The target is a Fic family protein from Faecalibacterium, possibly a single domain of it, and the binder is a 124-residue nanobody.

Target sequence: MEPAEPSCDGAQTDLLSYCTVPRIRQEIAAFLGIKTASYAIRQYVLPLVETSKLKMTIPDRPGSPRQTYYKARVFGQSKITACQSYWTGRLFA

Starting nanobody: QVQLVESGGGLVQAGGSLRLSCAASERTSSIPVMGWFRQAPGKEREFVAAILWYFGRTDYADSVKGRFTISRDNNKNTISLQMNSLKPEDTAVYYCAAALAVLGRTRAERYDHWGQGTQVTVSS

A model of the two together, with the target as the first chain:
Amino acid sequence: MEPAEPSCDGAQTDLLSYCTVPRIRQEIAAFLGIKTASYAIRQYVLPLVETSKLKMTIPDRPGSPRQTYYKARVFGQSKITACQSYWTGRLFA
Amino acid sequence: QVQLVESGGGLVQAGGSLRLSCAASERTSSIPVMGWFRQAPGKEREFVAAILWYFGRTDYADSVKGRFTISRDNNKNTISLQMNSLKPEDTAVYYCAAALAVLGRTRAERYDHWGQGTQVTVSS
């Protein structure tokens, strides 16, 4: 796994800005500089989907090879926490 | 390949100002990050500032916050570094750099393209 030195607020803000148009997994991984697309999605995208900051274009089929992710139009969450909780609270296999 | 050319370096008295520029090839429109690093004699190359090209977000090293401003000029495909309140400790070769990815942009090894450098000397 590539060692990461993300600025947690920076990485989230960067990704939300990048996804103002729909992006596929490989584009997101390349944008972040992460070699493994599945890791990039699990670590950076899924937490934002869980908190409704990002949405899927094919929500009924989360694993679709055609899936793209885009920034939610209304940025209304009040429970977003610091980068530390992002890293510690969202790990899945 | 992207080519980066710095300009604007020189000798300035402490408290003075300089503006560095970095001209980039047409390919920088596809590069999300540009930044400035510096290297003083006997020291490692250190991060100074970075800007996300299309979104304008900036990052600064703590040592330069409030004194230096990185900016972009979309019309000229350039970035600039306005350096105010210069100190002798700011004396270094300043390098323009570009990265293809946004994570780790304060780390020099994440940058894929580098300019030749421009000398900035701040005399007391």

The site combines helical target residues (A11, T13, D14, S17, Y18, A30, F31, L32, Y44) with loop residues (E2, P3, A4, R23, G33, I34). Numbering runs sequentially along each chain rather than following an antibody scheme, and every replacement is in the binder. All structures and binding changes here come from computed predictions, not measurements. The starting nanobody, our first lead, has no reliable modelled placement on the target.

## Round 1: position 103

Q: What does L103→Y do in CDR3?

A: It is predicted to be harmful. Neither the leucine nor the larger tyrosine version docks convincingly, so contacts cannot explain the difference.

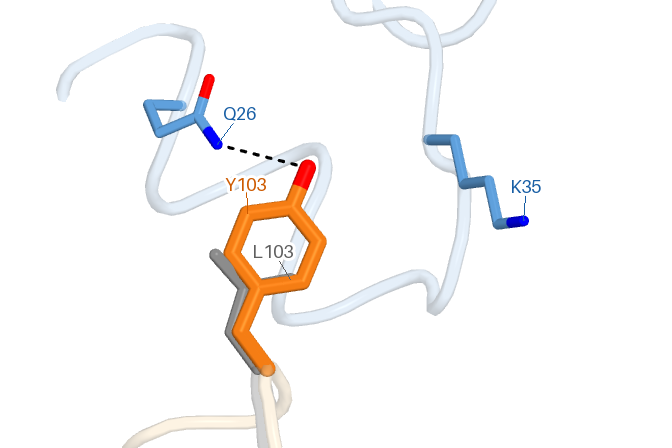
L103→Y near target Q26 and K35, with the old binder laid onto the new pose, the old side chain gray, the new orange and target residues blue. The close-ups each come from a single predicted structure, whose polar contacts are dashed; a bond that most other predictions lack is treated as absent in the text.

## Round 2: positions 101, 103 and 105

Q: What happens when CDR3 takes A101→L, L103→I and R105→D together?

A: Predicted binding is reduced. The set adds bulk, shifts a branch point and reverses a charge, but placement stays uncertain and no single replacement can be blamed.

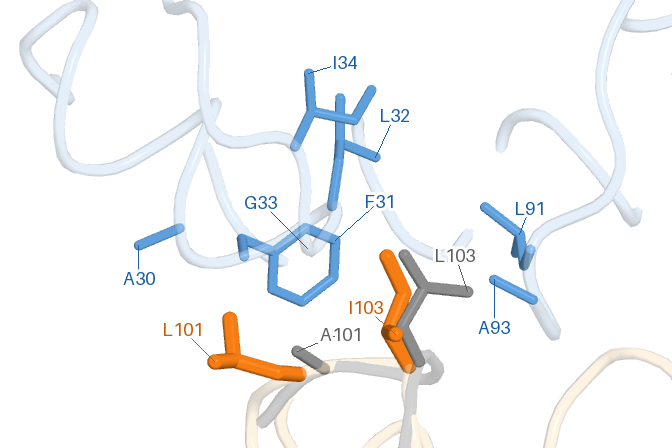
A101→L and L103→I near target A30 through I34, with the old binder laid onto the new pose.

## Round 3: position 32

Q: How does P32→F fare in CDR1?

A: It is predicted to be advantageous. The nanobody now settles into a defined position, with its F32 against target Y18 and F31. A phenyl ring plausibly covers this aromatic patch as compact proline cannot. This design becomes the current lead.

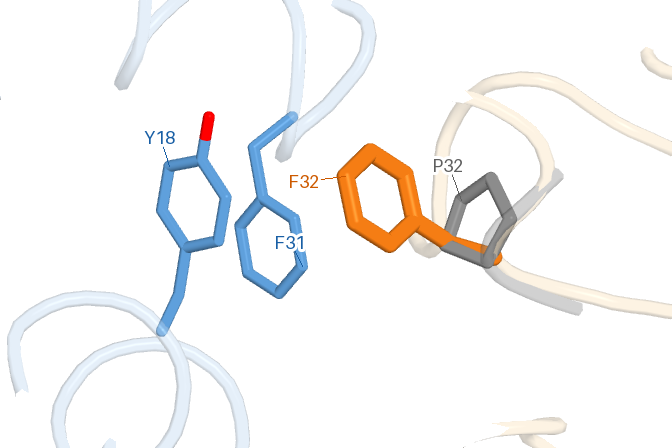
P32→F with target Y18 and F31.

## Round 4: position 32

Q: What follows from F32→D?

A: It is predicted to be severely damaging. The ring that met target Y18 and F31 is gone, and docking becomes uncertain again. A short, charged side chain is probably a poor partner for two aromatic rings. F32 stays.

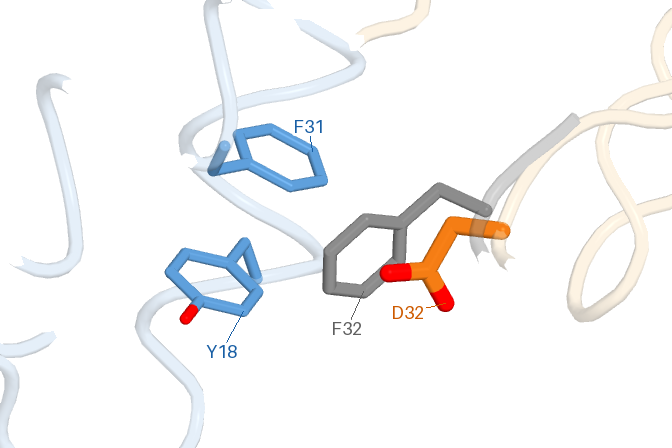
F32→D laid onto the earlier pose, with target Y18 and F31.

## Round 5: position 55

Q: What is the effect of F55→H in CDR2?

A: Predicted binding is essentially unchanged. Binder F55 touches target S17 and F31, whereas histidine touches T13 and S17, and binder Y54 gains contact with target Y18. The losses and gains may cancel. The current lead keeps F55.

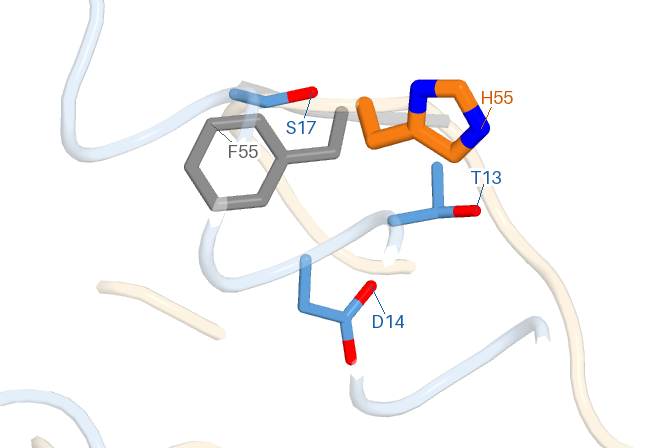
F55→H with target T13, D14 and S17, the old binder laid onto the new pose.

## Round 6: position 103

Q: How does the current lead respond to L103→W?

A: The replacement is predicted to impair binding greatly. Binder L103 nestles among target P6, L32, I34 and Y44, and its backbone hydrogen bonds to that of target L32. With tryptophan there is no dependable placement, perhaps because the double ring is too large for this hydrophobic spot.

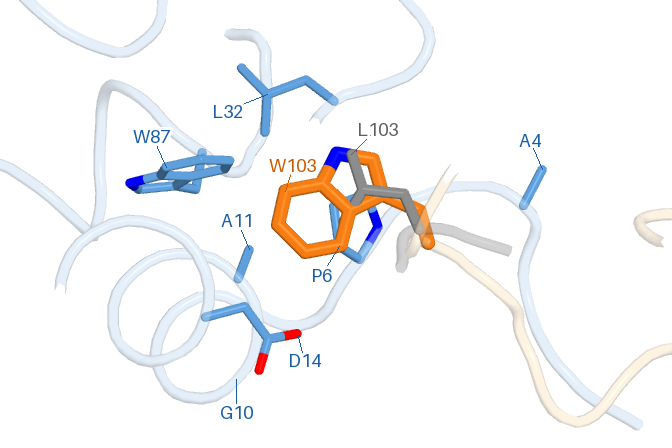
L103→W with target residues including P6, D14, L32 and W87.

## Round 7: positions 55, 103 and 105

Q: What comes of combining F55→Y, L103→I and R105→L?

A: Predicted binding is sharply reduced. Docking becomes unreliable once three contacts are altered: binder F55 with target S17 and F31, L103 with its hydrophobic surroundings, and R105 in a salt bridge with target D14. Leucine cannot make that bridge, though its share of the loss is unknown.

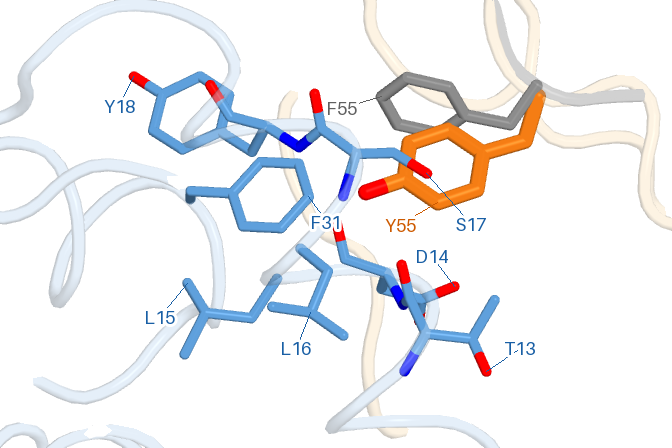
F55→Y laid onto the earlier pose, with target residues including S17, Y18 and F31.

## Round 8: position 103

Q: What about L103→N?

A: It is predicted to be very harmful, and the nanobody loses its defined position. Asparagine is near leucine in size, but its polar amide probably suits target L32, I34 and Y44 poorly. Size alone seems insufficient.

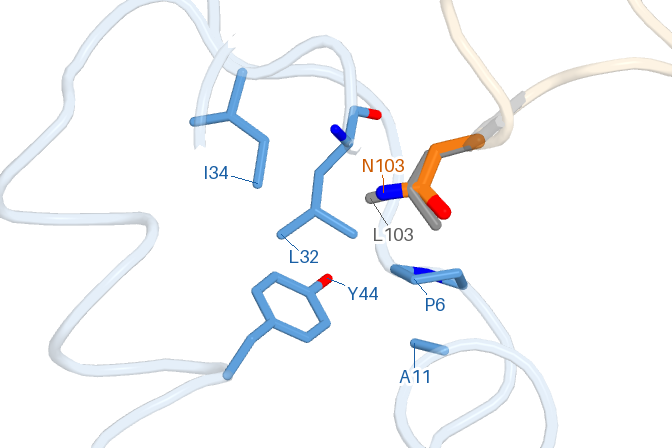
L103→N laid onto the earlier pose, with target P6, A11, L32, I34 and Y44.

## Round 9: position 103

Q: Where does L103→G leave the design?

A: Predicted binding is greatly reduced, with no trustworthy docking. Glycine could in principle keep the backbone hydrogen bond to target L32, but it leaves nothing to fill leucine's place and may loosen the loop. L103 stays.

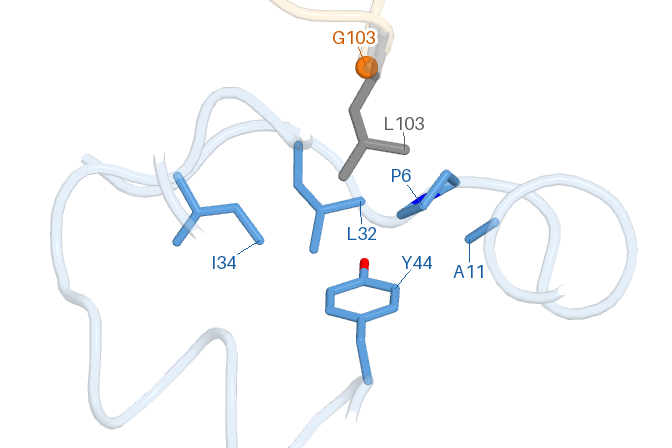
L103→G laid onto the earlier pose, with target P6, A11, L32, I34 and Y44.

## Round 10: position 57

Q: What does R57→H do in CDR2?

A: It is predicted to improve binding. Arginine touches target T13 and forms a salt bridge with D14. Histidine keeps the T13 contact and hydrogen bonds to both D14 and S17, so a compact polar ring may fit this helix face better than a long, flexible cation. H57 joins F32 in the current lead.

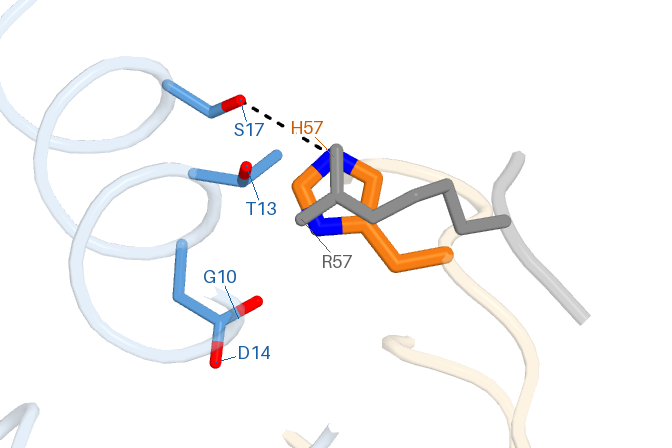
R57→H with target G10, T13, D14 and S17.

## Round 11: position 101

Q: How does A101→G fare in CDR3?

A: It is predicted to be damaging. Both residues only graze target A30 through G33, so the contacts offer no explanation. Extra loop flexibility is one possibility. The current lead keeps A101.

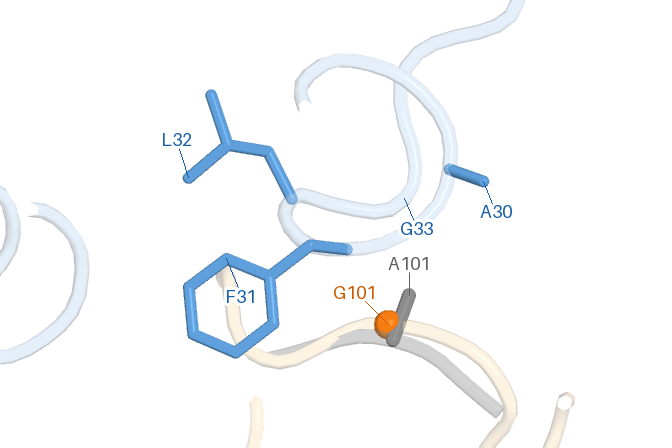
A101→G with target A30, F31, L32 and G33.

## Round 12: position 102

Q: What follows from V102→I in CDR3?

A: Predicted binding is reduced. Both residues lie against target D14, F31 and L32 and make a backbone hydrogen bond with F31. The unchanged contacts leave the loss unexplained, although the extra carbon may crowd a snug fit.

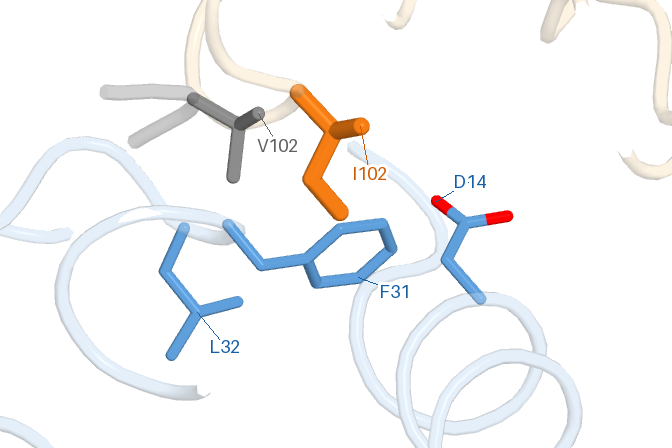
V102→I with target D14, F31 and L32.

## Round 13: positions 32, 57 and 100

Q: What happens with F32→P, H57→R and L100→K together?

A: The set is predicted to be highly damaging. Proline gives up the contact with target Y18 and F31, and arginine trades histidine's hydrogen bonds for the earlier salt bridge to target D14. In CDR3, lysine skims target A30 as leucine does. Undoing two earlier gains probably explains the drop, but lysine's part cannot be separated.

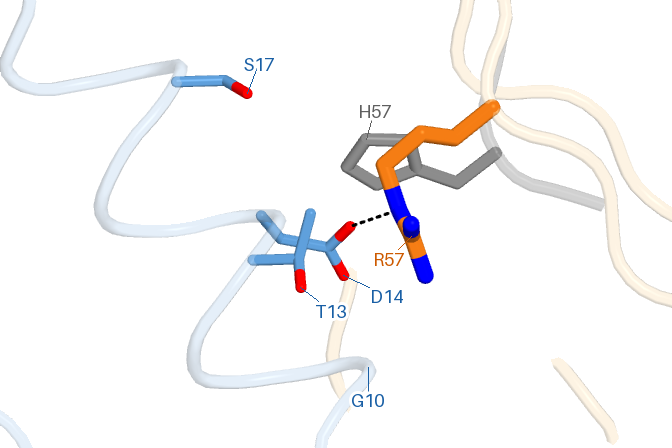
H57→R with target G10, T13, D14 and S17.

## Round 14: positions 32, 57 and 99

Q: What is the combined effect of F32→A, H57→G and A99→G?

A: Predicted binding is heavily reduced, and placement becomes uncertain. The binder loses both the ring against target Y18 and F31 and the hydrogen bonds to target D14 and S17. Its A99, in CDR3, has no stable contact to lose, though glycine there could affect the loop. The blame cannot be divided.

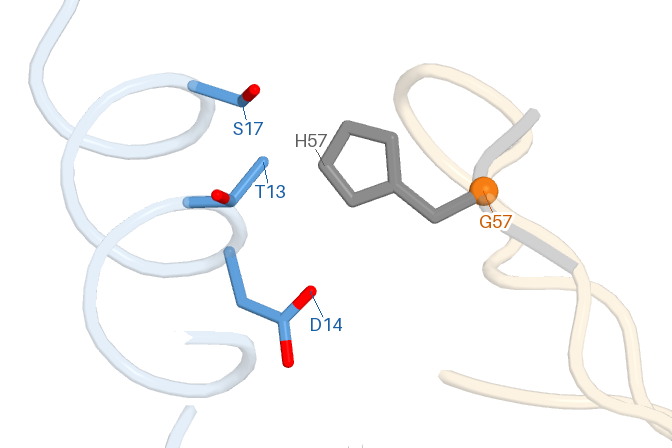
H57→G laid onto the earlier pose, with target T13, D14 and S17.

## Round 15: position 59

Q: What does D59→E do in CDR2?

A: It is predicted to be harmless, with no real gain. Neither acid makes lasting contact with the target, which likely explains why the added length matters little. D59 stays.

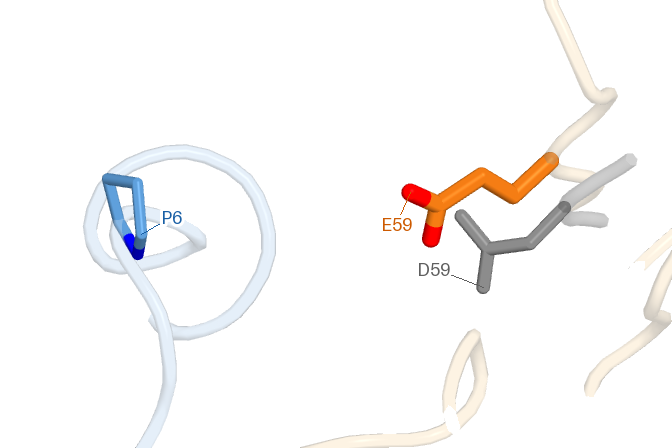
D59→E with target P6.

## Round 16: position 102

Q: How does the design respond to V102→P?

A: The replacement is predicted to impair binding severely, leaving no credible docking. Proline lacks a backbone NH and restricts the chain, so it may disrupt the backbone pairing with target F31 and the fit against D14 and L32. V102 stays.

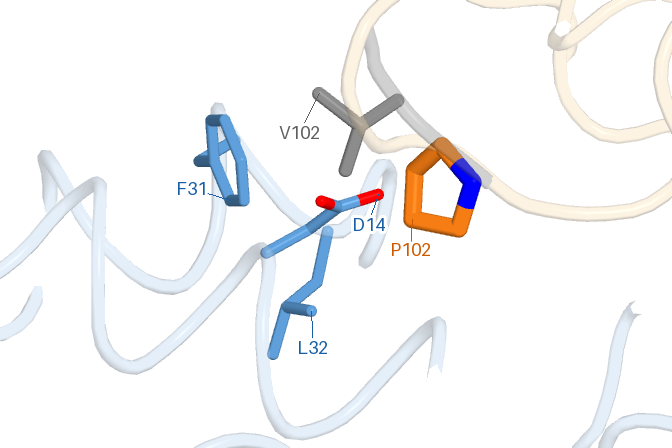
V102→P with target D14, F31 and L32.

## Round 17: positions 54, 55 and 101

Q: What comes of Y54→D, F55→Y and A101→G together?

A: Predicted binding is improved. Binder position 54, in CDR2, has no persistent contact before or after. Y55 keeps phenylalanine's contacts with target S17 and Y18 but drops F31, while G101 still just brushes target A30 through G33.

These contacts do not explain the gain. Since A101→G alone is predicted to be harmful, its effect is either outweighed or dependent on the other replacements. All three enter the current lead.

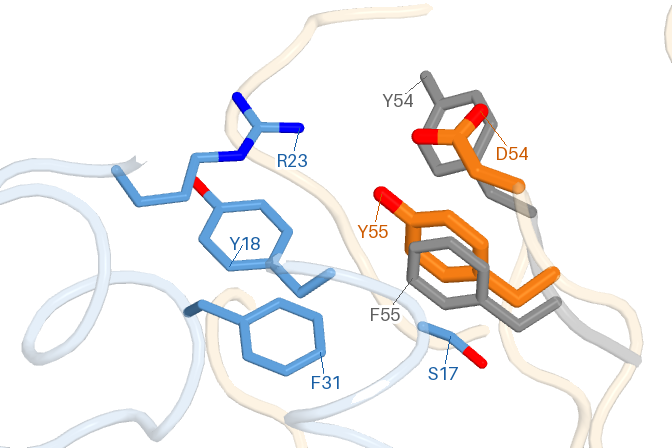
Y54→D and F55→Y with target S17, Y18, R23 and F31.

## Round 18: position 103

Q: What is the effect of L103→F?

A: It is predicted to be strongly harmful. Leucine sits against target L32, I34 and Y44 with its backbone bonded to L32, whereas the phenylalanine version has no secure placement. Hydrophobicity alone seems insufficient, and the flat ring may be the wrong shape. L103 stays.

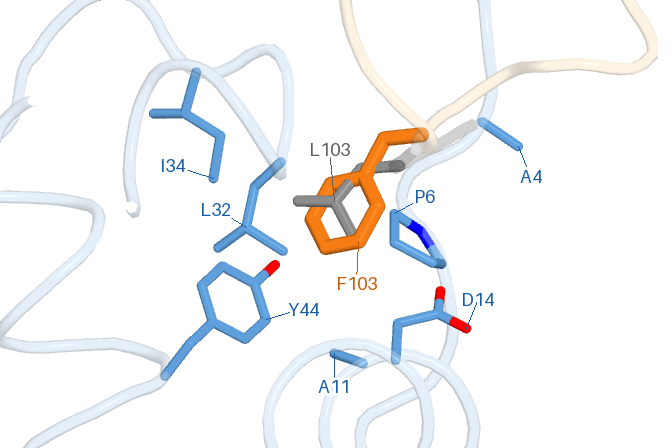
L103→F with target residues including L32, I34 and Y44.

## The overall best design

The round 17 design finishes best, carrying P32→F, Y54→D, F55→Y, R57→H and A101→G. Its predicted binding is far better than the starting nanobody's, though the modelled interface is only moderately certain.

Final nanobody: QVQLVESGGGLVQAGGSLRLSCAASERTSSIFVMGWFRQAPGKEREFVAAILWDYGHTDYADSVKGRFTISRDNNKNTISLQMNSLKPEDTAVYYCAAALGVLGRTRAERYDHWGQGTQVTVSS

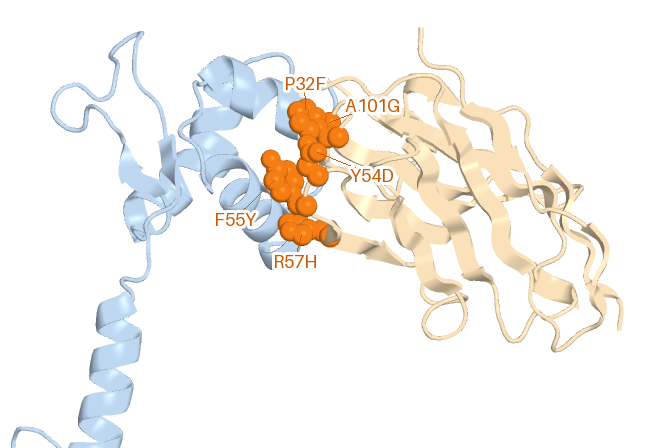
The final complex, with the target pale blue, the binder pale orange and side chains differing from the start as orange spheres.

## What this target wants

The predictions favor an aromatic ring at binder position 32, against target Y18 and F31, and histidine at 57, hydrogen bonding to target D14 and S17. Position 55 accommodates more than one kind of ring beside target S17.

In CDR3 they favor valine at 102 and leucine at 103, aliphatic residues whose backbones pair with target F31 and L32. Binder R105 forms a salt bridge with target D14, although it is never replaced alone. Binder L52 touches target D14, R107 rests on A4, and R110 hydrogen bonds to the G33 backbone, but none of these three is tested.

The predictions argue against proline or aspartate at 32, isoleucine or proline at 102, and aromatic rings, asparagine or glycine at 103.